# Designing a minibinder against a bacterial carboxylesterase

A tryptophan on a β-strand was the landmark of this site on a bacterial carboxylesterase, with helices and loops around it. The structures and outcomes described here all came from computation, and none was measured in an experiment.

Target sequence: MGGTLALNLAARFPTIVHGIIPINSPVGIFEPPLAELVLNRSAPARVPGIGSDIKDPMASELAYAELPVSCAREVFVLITATSAILSKVTCPVLAMHSREDHVVPPRNGQRILESVGSDEVRLLWLNNSYHVATLDNDKDLIVERAGRFIEDLRG

Starting binder, 66 residues: GYRVKRAFYDDGAIHLVLADDENRIVLEMKFSASVEDPEEIFRARVLAFLGGDEELLEEIFEAFNQ

Modelled complex:
């Protein structure tokens, strides 16, 4: 969710945000179960959480056992609002997306590449990670490439 | 290293698709460029965007000339 918020802020505050690195960030392409949950007027107040989507068996994430449906709807609103203003993002963008992200479809990375109004857009594919990529097999690659991107911004 | 899988110019932007030695796509790039710029300045801008990778730069321009 941090990456989607970063895109939103970059679109709204172009003089403050000088570069962003959205990782596995949703921008309007959803897995069907999430879309169905958000649109279901009869959904319970809470549903079971989806656990961690991590390829590295030695890694773990602390996650809530249940998800409030109101939170899922708030996230959907943020994603939809951000998707509508992607063309207003003009700072350099290094998007990263896991090839096998089972939570946020990988097409979201390509949507960022195609839709932002920036002069420089990169999409780095994370070929050895699932959704929680910062805790997964590509974590060192993420740090290395984010560092290189930041150095390039400074110039 | 990377190798060029696709490279093309469209609507004022250079588009690049780079693969690794196993032919997996690892990087896709889109950056604004003008084909009307003097060649020397255009090449320097592309090289700066690539972080100084001169070998990759030459592969990109070879792909454009095919």
């Amino acid at each position: 969710m941090g990456g989607t918020l970063a895109l939103n802020l970059a679109a709204r505050f172009p003089t403050i945000v000088h570069g962003i690195i959205p990782i596995n960030s949703p921008v309007g392409i959803f897995e069907p179960p999430l879309a169905e949950l958000v649109l279901n007027r009869s959904a319970p107040a809470r549903v079971p959480g989806i656990g961690s989507d991590i390829k590295d068996p030695m890694a773990s994430e602390l996650a809530y056992a249940e998800l409030p449906v109101s939170c899922a709807r708030e996230v959907f609103v943020l994603i939809t609002a951000t998707s509508a203003i992607l063309s207003k993002v003009t700072c350099p963008v290094l998007a990263m997306h896991s090839r096998e992200d089972h939570v946020v479809p990988p097409r979201n990375g390509q949507r960022i590449l195609e839709s932002v109004g920036s002069d420089e857009v990169r999409l780095l594919w994370l070929n050895n990670s699932y959704h929680v990529a910062t805790l997964d097999n590509d974590k060192d690659l993420i740090v290395e490439r984010a560092g290189r991107f930041i150095e390039d911004l400074r110039g | 290293g990377y190798r060029v899988k696709r490279a093309f110019y469209d609507d004022g932007a250079i588009h690049l698709v780079l693969a690794d030695d196993e032919n997996r796509i690892v990087l896709e790039m889109k950056f604004s460029a003008s084909v009307e710029d003097p060649e020397e300045i255009f090449r320097a801008r592309v090289l700066a965007f690539l972080g100084g990778d001169e070998e990759l730069l030459e592969e990109i321009f070879e792909a454009f000339n095919q």

In the starting model, the binder's third strand paired with the target's strand from Val121 to Trp125, while Phe49 on the binder's first helix rested against target Glu120 and Arg122. Each step made one substitution in the parent sequence, the best design up to that point.

## 1. Ile25 to Phe

Changing binder Ile25 to Phe was computed to be strongly unfavorable. This loop residue had lain against target Trp125, its backbone hydrogen-bonded to Arg99 and Asn127. The variant had no reliable binding arrangement, perhaps because the ring was too bulky here.

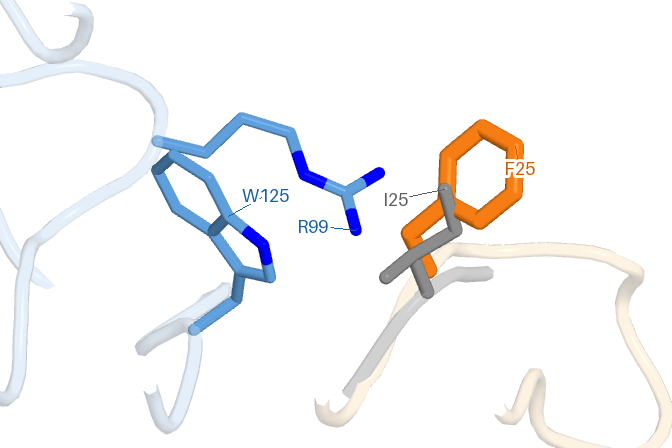
Ile25 to Phe near Arg99 and Trp125, with the old side chain gray, the new one orange and target residues blue. Each close-up shows one of several predicted models, with close polar atoms joined by dashes; the text counts only contacts that most of the models share.

## 2. Phe31 to Glu

With Phe31 changed to Glu, the binder was predicted to bind far worse. The ring, on the pairing strand, had covered target Glu120. A carboxylate would plausibly be repelled by that residue and Asp119, and the complex could not be modelled with confidence.

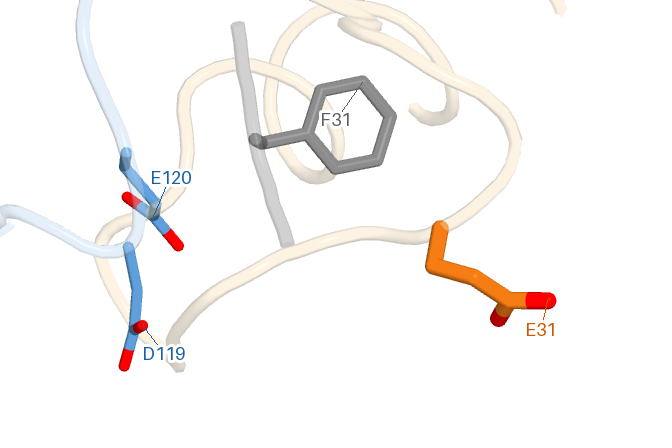
Phe31 to Glu beside target Asp119 and Glu120, with the variant laid onto the earlier pose.

## 3. Lys30 to Leu

Replacing Lys30 with Leu was expected to hurt. The lysine had reached from the binder's strand to hydrogen-bond with the backbone of target Leu113 and Glu114. Leucine touched Leu113 and stayed paired with Val121, but its side chain cannot donate hydrogen bonds. New contacts from binder Ser34 and Val35 to target Asp119 apparently did not compensate.

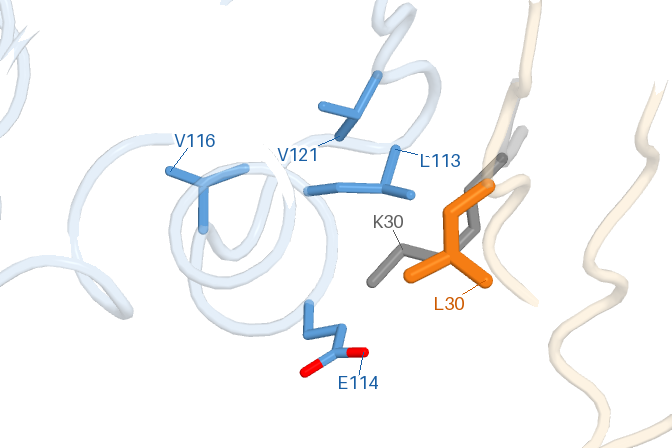
Lys30 to Leu among target Leu113, Glu114, Val116 and Val121.

## 4. Glu28 to Arg

Glu28 to Arg was computed to be unfavorable. This strand glutamate had nestled against target Leu113 and Leu123, paired with the Leu123 backbone and hydrogen-bonded to Trp125. Arginine is longer and poorly suited to accepting a hydrogen bond, which may explain why the variant's placement was uncertain.

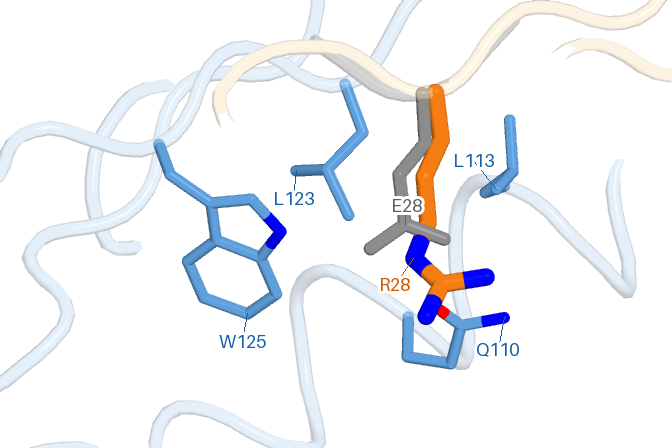
Glu28 to Arg with target Gln110, Leu113, Leu123 and Trp125.

## 5. Glu28 to Asn

Glu28 to Asn left predicted binding about the same. Asparagine retained the Leu113 contact, the pairing with Leu123 and the bond to Trp125, although side-chain contact with Leu123 lapsed and binder Phe31 left target Glu120. A hydrogen-bond acceptor seemed sufficient, even without a charge.

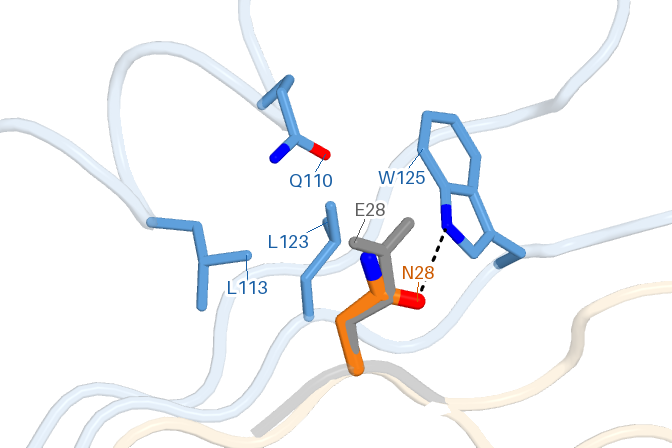
Glu28 to Asn with target Gln110, Leu113, Leu123 and Trp125.

## 6. Leu27 to Asn

The binder was predicted to bind worse with Leu27 changed to Asn. From the pairing strand, leucine had made a hydrophobic contact with target Leu124. The polar amide only grazed that area, probably leaving it poorly covered, and binder Tyr2 lost its hydrogen bond to target Arg145.

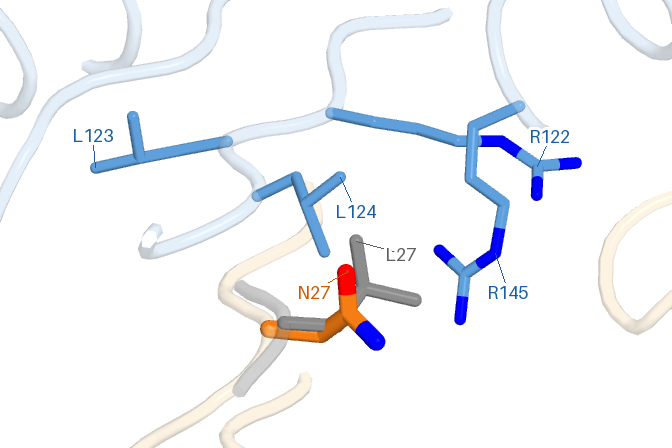
Leu27 to Asn near target Arg122, Leu123, Leu124 and Arg145.

## 7. Lys30 to Asp

Lys30 to Asp was expected to hurt severely. No dependable complex emerged. A short, negative side chain would be ill matched to target Glu114 and to the backbone oxygens that lysine had bonded.

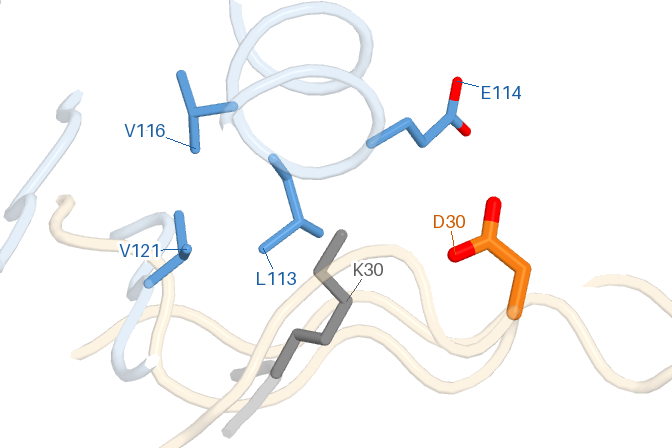
Lys30 to Asp near target Leu113, Glu114, Val116 and Val121, with the variant laid onto the earlier pose.

## 8. Lys30 to Pro

Changing Lys30 to Pro was computed to be highly unfavorable. Proline lacks both the lysine amine and a backbone NH, so it probably disrupted pairing with target Val121 as well. The binder's position could not be established.

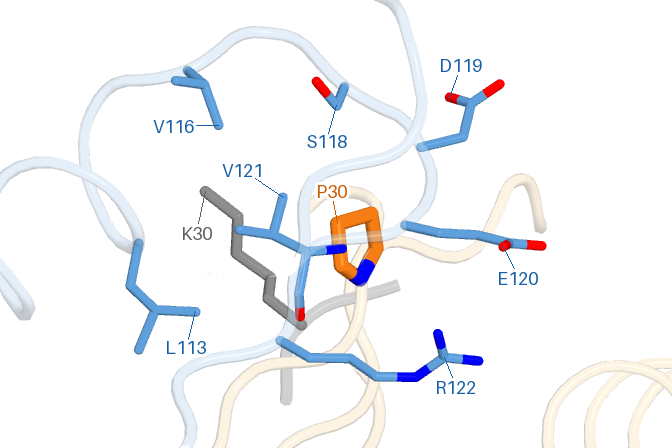
Lys30 to Pro near target Leu113 and residues Ser118 to Arg122, with the variant laid onto the earlier pose.

## 9. Leu27 to Met

Leu27 to Met was computed to be roughly neutral. Methionine lay against target Leu124 as leucine had. Together with the asparagine result, this suggested that a sizeable nonpolar side chain mattered more than its exact shape.

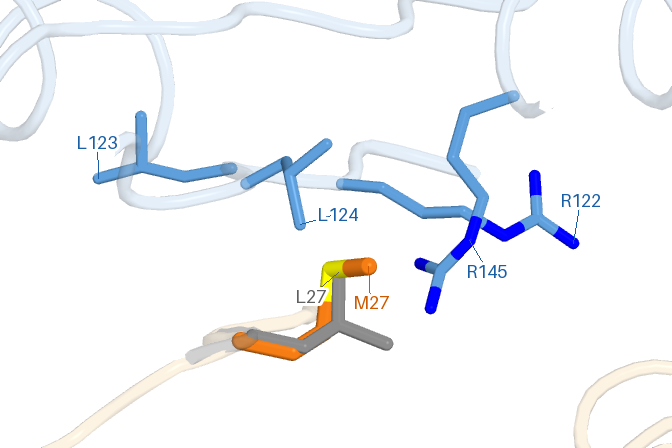
Leu27 to Met near target Arg122, Leu123, Leu124 and Arg145.

## 10. Ile25 to Ala

Trimming Ile25 to Ala made little predicted difference. Contact with target Trp125 disappeared, but the backbone bonds to Arg99 and Asn127 survived, so these were probably the position's main contribution. No substitution had yet been carried forward.

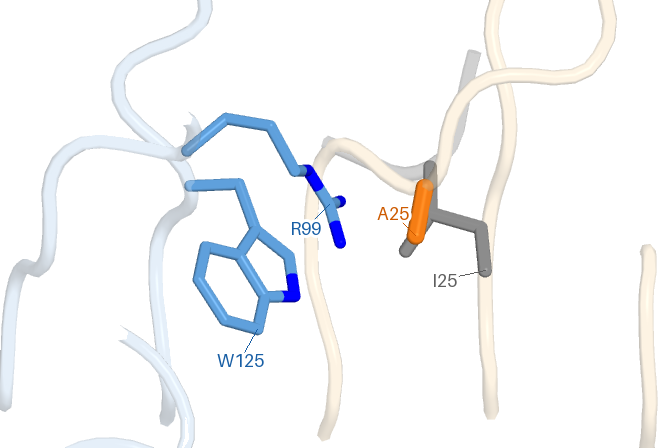
Ile25 to Ala beside target Arg99 and Trp125.

## 11. Gly51 to Asp

Gly51 to Asp was expected to help. The glycine, in a loop after the binder's first helix, had made no lasting contact with the target. Aspartate formed a salt bridge with Arg148 on a target helix, likely extending the interface. This variant became the parent sequence.

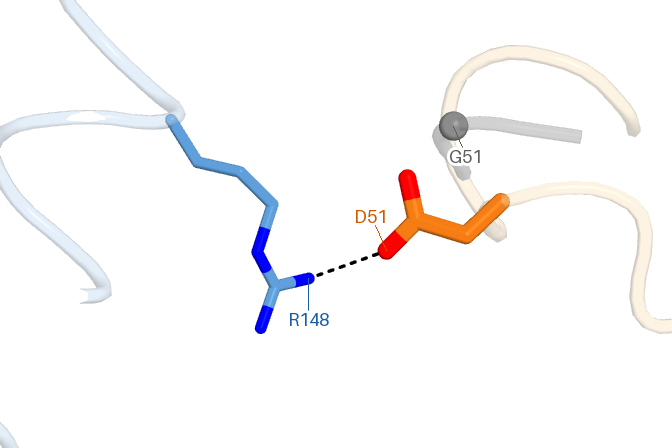
Gly51 to Asp beside target Arg148.

## 12. Asp51 to His

Predicted binding was essentially unchanged by Asp51 to His. Histidine gave up the salt bridge to target Arg148 but touched and hydrogen-bonded to Asp152. Either partner on that helix seemed to serve, and the parent sequence kept Asp51.

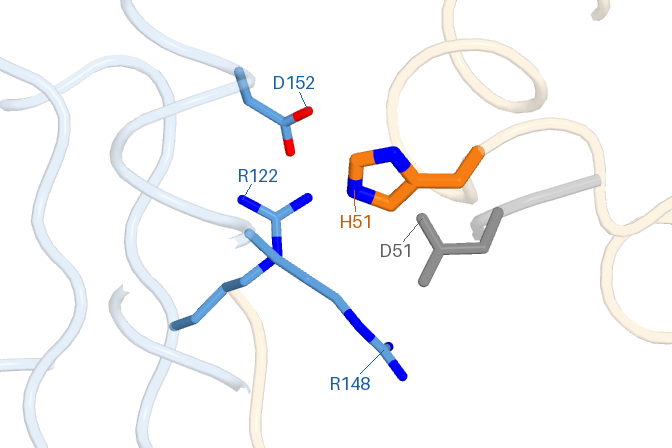
Asp51 to His with target Arg122, Arg148 and Asp152.

## 13. Ala48 to Ser

Ala48 to Ser was computed to be favorable, and it was carried forward. This helix position had lacked a stable target contact, and now its backbone hydrogen-bonded to target Arg148. Binder Phe49 shifted from Glu120 toward Arg145, and binder Arg24 met Asn127. Binder Ser32 lost a hydrogen bond to Asp119, while Asp51 approached the similarly charged Glu144. The benefit may have come from this resettling more than from the hydroxyl itself.

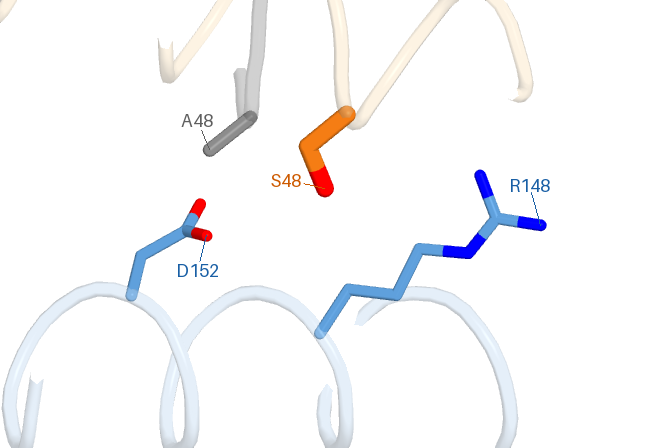
Ala48 to Ser near target Arg148 and Asp152, with the old binder laid onto the new pose.

## 14. Phe8 to Tyr

With Phe8 changed to Tyr, the binder was predicted to bind better. Neither residue, on the binder's first strand, held any steady contact with the target, so the effect was presumably indirect. Binder Arg45 settled against target Arg122 and formed a salt bridge with Asp152, and the Phe49 backbone bonded to Arg148, while Tyr2 released Arg145. Tyr8 joined the parent sequence.

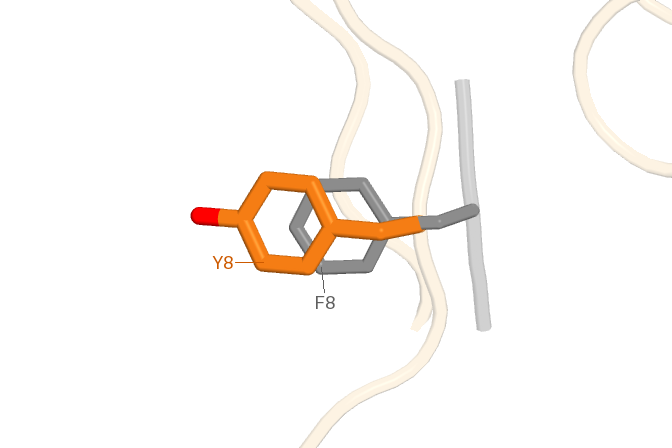
Phe8 to Tyr, with no target residue close enough to be drawn.

## 15. Ile25 to Met

Ile25 to Met was expected to hurt badly. Methionine still touched target Trp125 and kept the backbone bond to Asn127, but lost the one to Arg99. Binder Arg45 also lost its bond and packing with Arg122 and its salt bridge to Asp152. As with phenylalanine, a longer side chain may have displaced the loop.

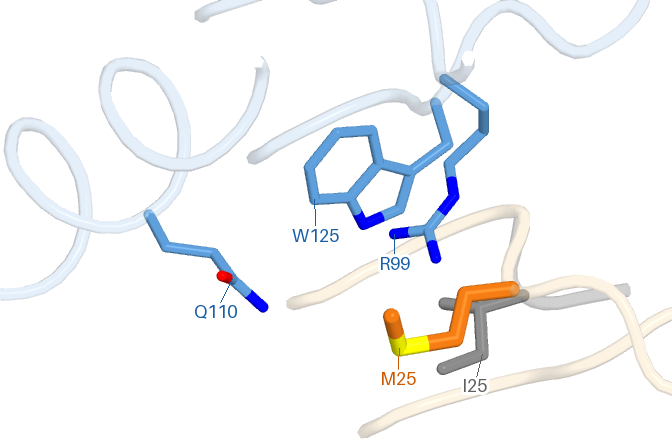
Ile25 to Met near target Arg99, Gln110 and Trp125.

## 16. Asp51 to Gly

Reverting Asp51 to Gly was computed to be unfavorable. The salt bridge to target Arg148 vanished, and binder Phe49 slipped off Leu94 and Arg122. Relief of the repulsion from Glu144 and a new bond from binder Ser48 to Asp152 seemed too little to offset this.

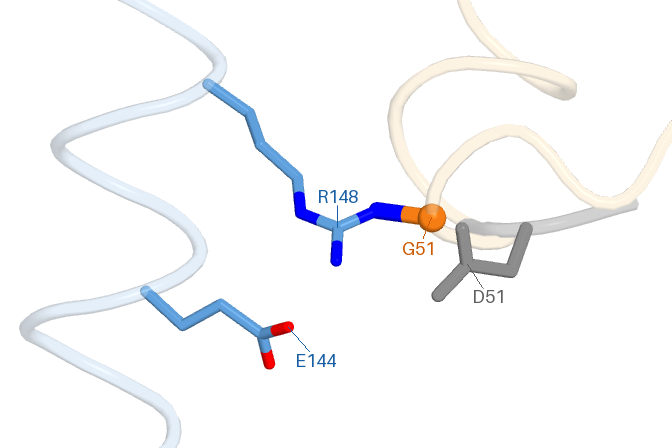
Asp51 to Gly between target Glu144 and Arg148.

## 17. Phe49 to Val

The Phe49 to Val variant was predicted to bind much worse. The helix phenylalanine had sat against target Leu94, Arg122 and Arg145, its backbone bonded to Arg145 and Arg148. Valine merely brushed Glu120 and Arg122, and binder Leu27 shifted from Arg122 to Leu124. Valine was probably too small to seat the helix.

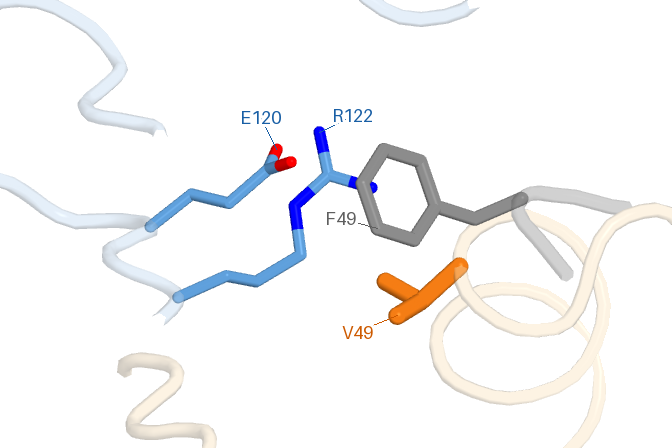
Phe49 to Val near target Glu120 and Arg122, with the old binder laid onto the new pose.

## What this target wants from a binder

The best design came from step 14 and combined Gly51 to Asp, Ala48 to Ser and Phe8 to Tyr. It was predicted to bind far better than the start, with a confidently modelled interface.

Final binder: GYRVKRAYYDDGAIHLVLADDENRIVLEMKFSASVEDPEEIFRARVLSFLDGDEELLEEIFEAFNQ

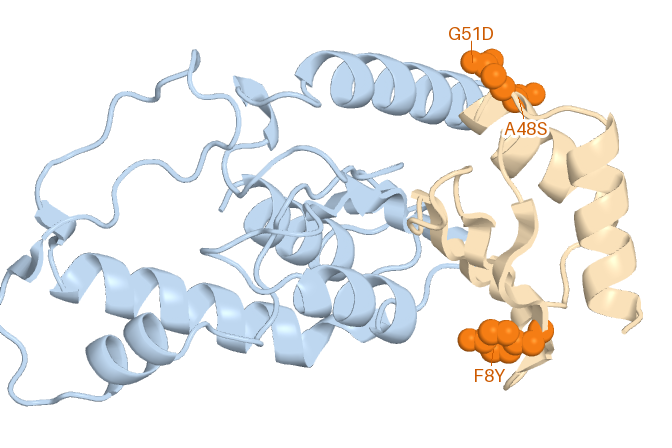
The final complex, with the target pale blue, the binder pale orange and side chains that differ from the start as orange spheres.

The predictions favored a binder strand whose residues 26, 28, 30 and 32 paired with target Trp125, Leu123, Val121 and Asp119. Along it, they favored Leu or Met at 27, an acceptor such as Glu or Asn at 28, Lys at 30 to reach the target's helix backbone, and Phe over Glu at 31. Binder position 25 suited Ile or Ala, with its backbone bonded to target Arg99 and Asn127.

Around the binder's helix, they favored a large ring at 49 against target Leu94, Arg122 and Arg145, and a polar side chain at 51, Asp for Arg148 or His for Asp152. Ser48 and Tyr8 were preferred, possibly for indirect reasons. Binder Arg45 bridged target Glu120 and Asp152 but was never varied.

They disfavored Phe or Met at binder position 25, Asn at 27, Arg at 28, Leu and especially Asp or Pro at 30, Glu at 31, Val at 49 and Gly at 51.